Researcher: The target is a Spx/MgsR-family transcriptional regulator from Gammaproteobacteria, and the sequence may be one domain of it. Target: MTITLYGISNCDTVRKARRWLDDEGIDYRFHDFRQDGLEEALVKKWLSSQDWDKVINRRSTSWKALSVQERESMDAQKAAAAALASPTLIKRPVLESEGVLAFGFSESRYAALLK
The binder is a nanobody, numbered sequentially along the chain shown. Starting design: EVQLVESGGGLVQPGGSLRLSCTTSTSSFSLYVMGWYRQAPGKQRELVASILPDGYTYYADSMKGRFTISRDNARNTVFLEMNNLTTEDTAVYYCNAFPLLSPDVDDDYWGQGTQVTVSS

A model of the two together, with the target as the first chain:
């Protein structure tokens, strides 16, 4: 089972998730959006399986920097473009494994998904 | 929308036991991961235990051996049995629920909490 954790290393929720995975002895690959990049195909994959508002963090500074029209007309295609331009729009961390996709960290969700 | 109502909190002496209950409003209870979190004064909310729809249980490392989570799907209720309580267990205990099929943490439901105080 290959586990990938996506995010930005300085993010508090990403740090919490990595600590939990380490403490549980779960092997995973970390993919940093800023250091390792963010591919269009990956973002589109996530948006094909989830409503865009499950992927996009509407509380982020990056969301608030969008115009009112951009926010009001948001859809999956526009969300993909916005996230590629500003990866901090993506709810972090993203946990991905075979048949598993989660946005944000909670110990209960990670235990439910990985155990 | 799912509503969670906790009960069973109160004052207990060190070494004592309490059983917390959380009743849900959803007819889809059997599809939810249920859990208990706690928050002591001045501390961050932490997981105590969770239980999957199929009955698989997970306990935070600090809680192993003293606490037991269980669920009664017929009554839409999750329980936390707490044994050998110490003053360190004093906290507000929160019921938590999320649908197993929706892994977004923003979709979690939370109860209002029930106070557990361990004091002589």
């Amino acid at each position: 089972m290959t586990i990938t954790l996506y995010g930005i290393s300085n993010c508090d929720t990403v740090r919490k998730a990595r600590r939990w995975l380490d403490d549980e002895g779960i092997d995973y690959r970390f993919h940093d959006f800023r250091q390792d990049g963010l591919e269009e195909a990956l973002v589109k994959k996530w948006l094909s399986s989830q409503d865009w508002d499950k992927v996009i963090n509407r509380r982020s500074t990056s969301w608030k920097a969008l115009s009112v029209q951009e926010r009001e007309s948001m859809d999956a295609q526009k969300a993909a473009a916005a996230a590629l331009a500003s990866p901090t729009l993506i709810k972090r961390p993203v946990l991905e494994s075979e048949g598993v996709l989660a946005f944000g960290f909670s110990e209960s969700r990670y235990a439910a998904l990985l155990k | 929308e799912v509503q969670l109502v906790e009960s069973g909190g109160g004052l207990v002496q060190p070494g004592g036991s309490l059983r917390l209950s959380c009743t849900t409003s959803t007819s889809s209870f059997s599809l939810y991961v249920m859990g208990w979190y706690r928050q002591a004064p001045g501390k961050q909310r932490e997981l105590v235990a969770s239980i999957l729809p199929d009955g698989y249980t997970y306990y935070a490392d600090s809680m192993k051996g003293r606490f037991t989570i269980s669920r009664d799907n017929a009554r839409n209720t999750v329980f936390l049995e707490m044994n050998n309580l110490t003053t360190e267990d004093t906290a507000v205990y929160y019921c938590n629920a999320f649908p197993l099929l929706s892994p977004d943490v923003d979709d979690d439901y939370w109860g209002q909490g029930t106070q557990v105080t361990v004091s002589s």
How does it sit?

Modeller: Mostly through CDR3, with help from CDR2 and the framework. Binder Phe98 packs on target Ser108 and Arg109, and binder Val105 pairs backbone to backbone with target Phe103. Four CDR3 acids face target bases: Asp104 and Asp106 pair with Lys91, Asp107 with Lys54, and Asp108 with Arg109. Binder Tyr58 hydrogen-bonds to target Trp20, Glu24 and Glu107. These structures are all modelled, and whether an edit helps or hurts binding is likewise computed, not measured.

Researcher: Take Phe98Glu first. The old ring lies on target Ser108 and Arg109. What does an acid do there?

Modeller: It ranks worse, so the starting design remains the baseline. The model finds no reliable placement for Glu98. Probably the site misses the hydrophobic surface, even with an arginine nearby to attract the acid.

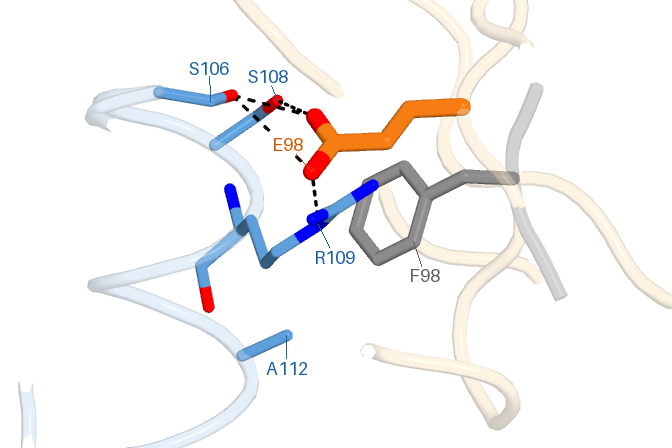
Phe98Glu, with the old side chain in gray, the new one in orange and target residues, including Ser108 and Arg109, in blue. Throughout, dashed lines are the polar contacts of just the one model drawn; the text follows the consensus of the predictions, so the two can differ.

Researcher: Next is Asp108Gly. Asp108 forms a salt bridge with target Arg109, and glycine has no side chain to replace it.

Modeller: Predicted affinity falls, and the baseline stays. No dependable pose emerges, so new contacts can't be read. Losing the charge partner for Arg109 is the likely cost.

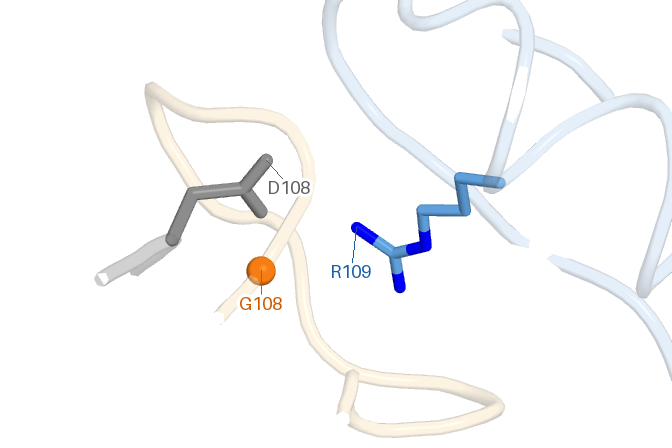
Asp108Gly beside target Arg109.

Researcher: What about Asp104Lys? The aspartate packs on target Lys54, pairs with Lys91, and hydrogen-bonds to Arg109 through its backbone.

Modeller: This candidate comes out behind in the prediction and is dropped. The model can't place Lys104 with confidence. A positive charge near Lys54 and Lys91 would likely be repelled.

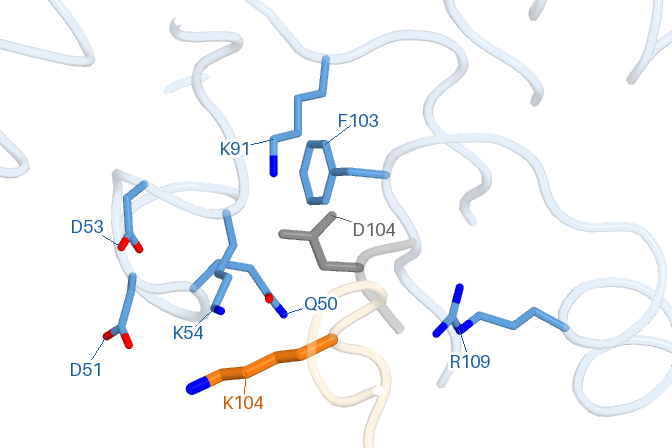
Asp104Lys, with target Lys54, Lys91 and Arg109 among the residues drawn.

Researcher: Then Ser102Arg. Ser102 offers only a backbone hydrogen bond to target Arg109.

Modeller: Computed binding goes down, and the baseline is unchanged. Again the pose is too uncertain to interpret. One plausible reason is that a large, positive side chain is unwelcome so close to Arg109.

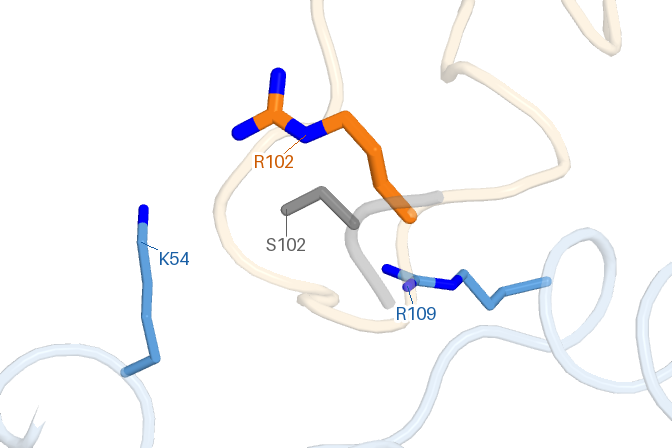
Ser102Arg, with target Lys54 and Arg109.

Researcher: Pro99Asn changes a residue with no steady contact to the target. Does it matter?

Modeller: A great deal: it ranks far better and becomes the baseline. Yet Asn99 itself makes only a marginal contact with target Arg109. Elsewhere, binder Gln44 gains a hydrogen bond to target Lys16, Leu100 packs on Leu113, and Tyr58 takes over from Tyr56 in packing on Lys115. Replacing rigid proline may let the loop settle differently, but the contacts don't prove it.

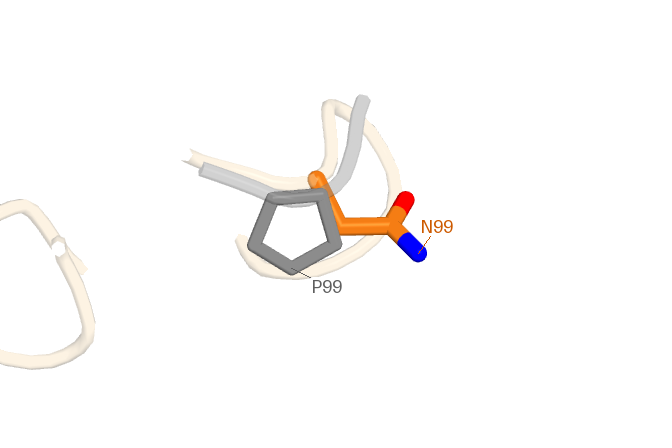
Pro99Asn in CDR3, with no target residue close enough to be drawn.

Researcher: On that baseline, try Asp104Gln + Asp106Glu. Asp104 now packs on target Lys54 and Lys91, still pairing with Lys91 and keeping its backbone bond to Arg109. Asp106 bridges Arg59 and Lys91.

Modeller: The pair ranks worse and isn't kept. Gln104's side chain hydrogen-bonds to the backbone of target Lys54 and packs on Lys54 and Phe103, while the backbone bond to Arg109 survives. Glu106 keeps both salt bridges. The contacts don't explain the drop, and the edits can't be judged separately.

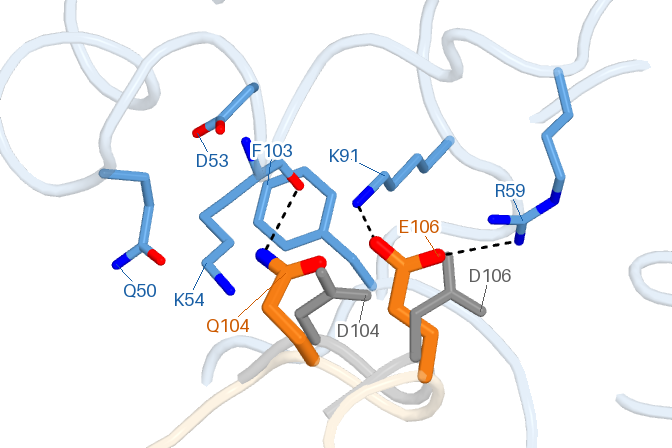
Asp104Gln + Asp106Glu, with target Lys54, Arg59, Lys91 and Phe103 among the residues drawn.

Researcher: Pro103Val is next. Pro103 packs on target Gln50, Leu101 and Phe103, and shares a backbone-to-backbone hydrogen bond with Phe103.

Modeller: It is predicted to be advantageous, and is carried forward as the new baseline. Val103 keeps every one of those contacts, though Leu100 loses its packing on target Leu113. Valine is evidently hydrophobic enough for the spot, but the contacts don't show where the gain comes from.

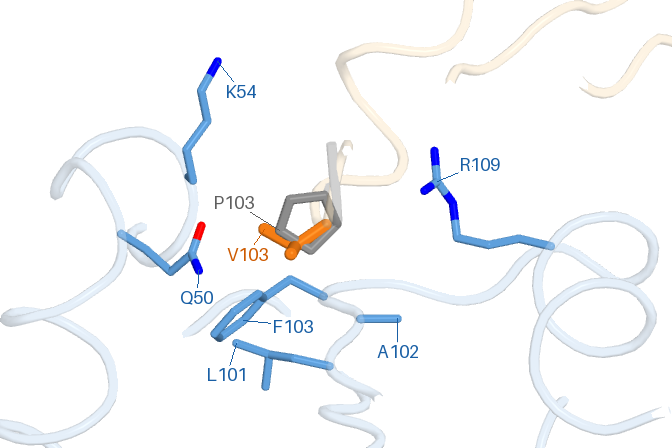
Pro103Val, with target Gln50, Leu101 and Phe103 among the residues drawn.

Researcher: Consider Asp104Leu + Asp107Lys. Asp104 pairs with target Lys91 and packs on Lys54 and Lys91; Asp107 packs on and pairs with Lys54.

Modeller: Predicted affinity falls sharply, so the baseline holds. Neither new residue has a trustworthy placement. The candidate removes two acids from a lysine-rich patch and adds a positive charge, which probably hurts, though the two effects are not separated.

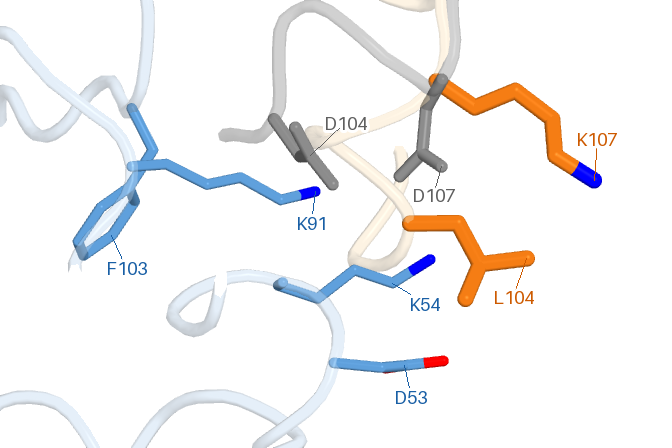
Asp104Leu + Asp107Lys laid onto the earlier design's pose, with target Asp53, Lys54, Lys91 and Phe103.

Researcher: So test position 107 alone, with Asp107Arg. The old residue packs on and pairs with target Lys54.

Modeller: That edit is predicted to be strongly damaging, and is set aside. Arg107 does find a salt bridge to target Asp53 and still packs on Lys54. However, binder Tyr37 loses its contacts with Ser108, and Tyr58 its packing on Lys115. Repulsion between Arg107 and Lys54 is a reasonable suspect.

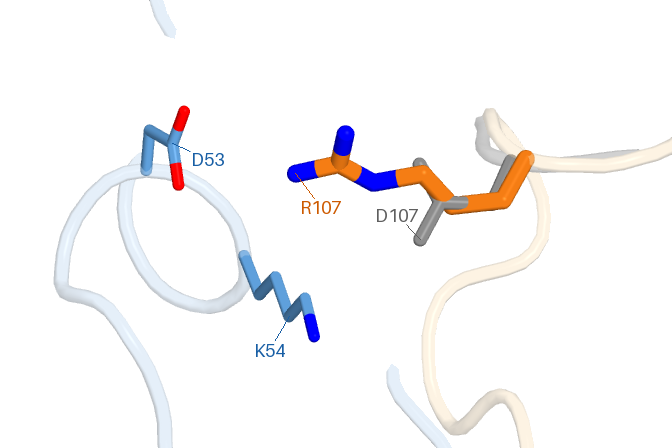
Asp107Arg, with target Asp53 and Lys54.

Researcher: And Asp104Lys + Asp107Gly? The same two acids go, with their links to target Lys91 and Lys54.

Modeller: It falls far behind in the prediction, and the baseline stands. No firm pose is available for either residue. The likely trouble is the loss of negative charge facing the lysines, but the pair doesn't show how much each edit contributes.

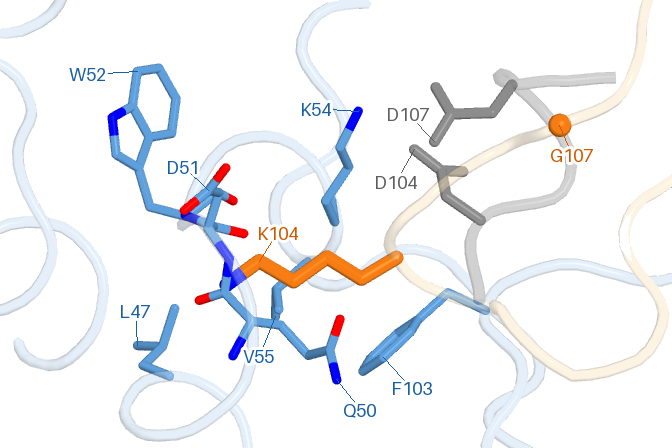
Asp104Lys + Asp107Gly laid onto the earlier design's pose, with target Gln50, Lys54 and Phe103 among the residues drawn.

Researcher: Move to Leu52Arg + Phe98Tyr. Leu52 packs on target Ala112; Phe98 packs on Ser108, Arg109 and Ala112.

Modeller: Computed binding is about level, so the pair is tolerated but not adopted. Arg52's side chain hydrogen-bonds to the backbone of target Ala112 and Lys115, and Tyr98 hydrogen-bonds around Ser108 and Arg109. Against that, binder Tyr37 loses its contacts with Ser108. Gains and losses may simply offset each other.

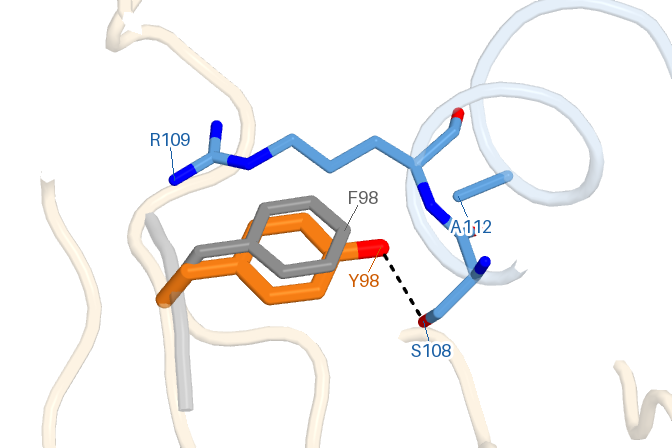
Phe98Tyr from this candidate, with target Ser108, Arg109 and Ala112.

Researcher: How about Val105Thr? Val105 pairs backbone to backbone with target Phe103 and packs on Gly104.

Modeller: It ranks worse and goes no further. The backbone pairing persists, Thr105 adds a side-chain hydrogen bond to the backbone of Phe103, and it packs on Gly104 and Phe105. On contacts alone it looks sound, so they don't account for the result; threonine's greater polarity might.

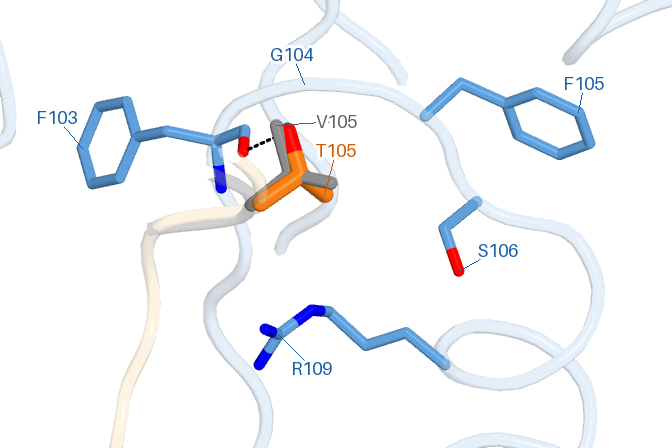
Val105Thr, with target Phe103, Gly104 and Phe105 among the residues drawn.

Researcher: Now Tyr56Ser + Asp104Asn. Tyr56 has no steady contact at this stage, while Asp104 has its salt bridge to target Lys91, packing on Lys54 and Lys91, and backbone bond to Arg109.

Modeller: This candidate comes out ahead in the prediction, and both edits enter the baseline. Ser56 still touches nothing steadily. Asn104 gives up the salt bridge, but its side chain hydrogen-bonds to the backbone of target Lys54 and it packs on Phe103, keeping the backbone bond to Arg109. That exchange may help, though the pair leaves the credit undivided.

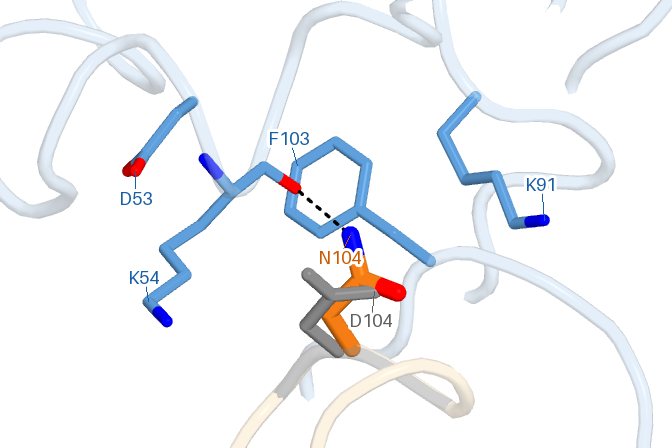
Asp104Asn from this candidate, with target Asp53, Lys54, Lys91 and Phe103.

Researcher: Asn104Ala would probe that new side chain, with its hydrogen bond to the Lys54 backbone and its packing on target Phe103.

Modeller: Predicted affinity falls, and Asn104 stays. Ala104 packs on target Lys54 and retains the backbone bond to Arg109, but the side-chain hydrogen bond is gone. Since this is a single edit, it suggests asparagine's polar group is useful here.

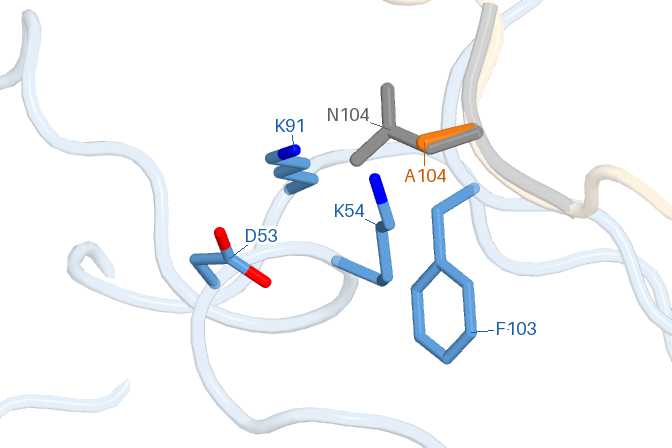
Asn104Ala, with target Asp53, Lys54, Lys91 and Phe103.

Researcher: Then Phe98Tyr + Val105Ile. Phe98 packs on target Ser108 and Arg109; Val105 pairs with the Phe103 backbone and packs on Gly104 and Phe105.

Modeller: Computed binding drops a long way, leaving the baseline as it was. Tyr98 keeps the packing and hydrogen-bonds to the Ser108 backbone. Ile105 keeps its backbone pairing but packs on Ser106 instead, and binder Tyr37 loses Ser108. Isoleucine's extra bulk may disturb the fit, but the edits aren't separated.

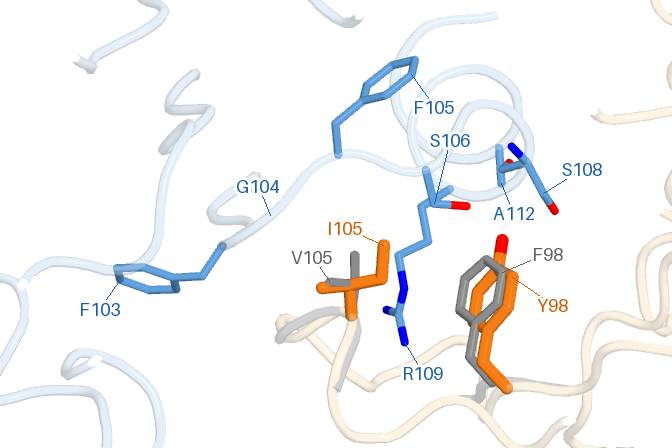
Phe98Tyr + Val105Ile, with target Phe103, Phe105, Ser106, Ser108 and Arg109 among the residues drawn.

Researcher: Finally, Tyr58Phe + Phe98Val. Tyr58 hydrogen-bonds to target Trp20 and Glu107 and packs on Glu107, Ala111 and Lys115; Phe98 packs on Ser108 and Arg109.

Modeller: The prediction barely distinguishes it from the baseline, which is therefore kept. Phe58 loses the hydrogen bonds but packs on target Trp20, Glu24, Ala111 and Lys115. Val98 holds the same two residues as before. Continued hydrophobic packing may explain the tolerance.

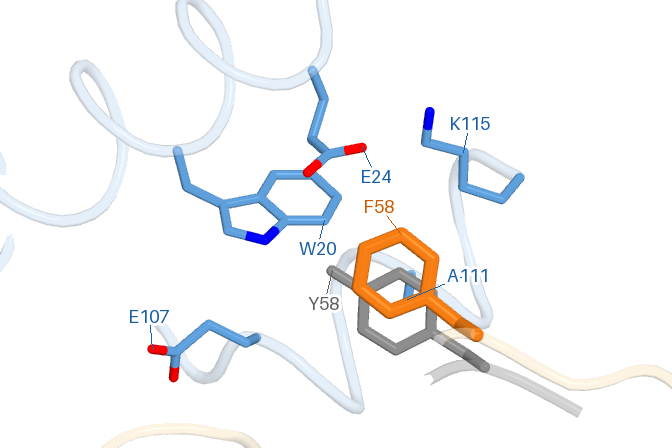
Tyr58Phe from this candidate, with target Trp20, Glu24, Glu107, Ala111 and Lys115.

Researcher: Which design ends up best?

Modeller: The one carrying Pro99Asn, Pro103Val, Tyr56Ser and Asp104Asn, predicted to be far better than the start. Final design: EVQLVESGGGLVQPGGSLRLSCTTSTSSFSLYVMGWYRQAPGKQRELVASILPDGSTYYADSMKGRFTISRDNARNTVFLEMNNLTTEDTAVYYCNAFNLLSVNVDDDYWGQGTQVTVSS

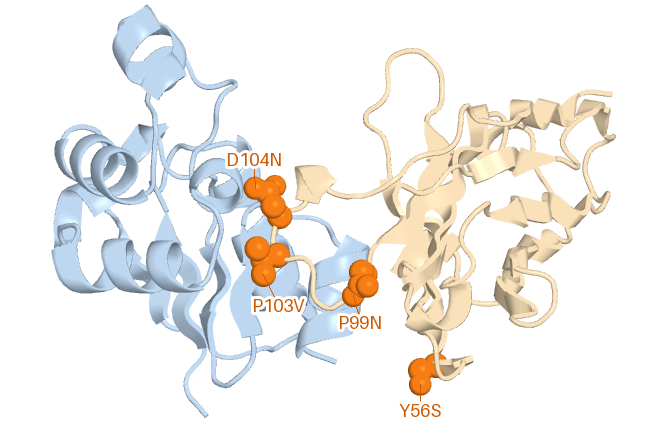
The whole final complex, with the target in pale blue, the binder in pale orange and the side chains that differ from the start as orange spheres.

Researcher: What does this target want from a binder?

Modeller: The predictions favor a CDR3 that keeps acids at 107 and 108, facing target Lys54 and Arg109. Avoid positive charge at 107. Position 104 is subtler: asparagine looks good and alanine is worse, while lysine fails alone. Glutamine and leucine were seen only in losing pairs.

Position 98 wants a hydrophobic or aromatic side chain against Ser108 and Arg109, not an acid; tyrosine and valine are tolerated in some pairs. Valine is the best choice seen at 105, beside the Phe103 strand, and it also suits 103. Keep 102 small, away from arginine. Asparagine beats proline at 99, for reasons the contacts leave open. At 58, an aromatic ring seems to matter more than its hydroxyl, though that rests on one paired candidate.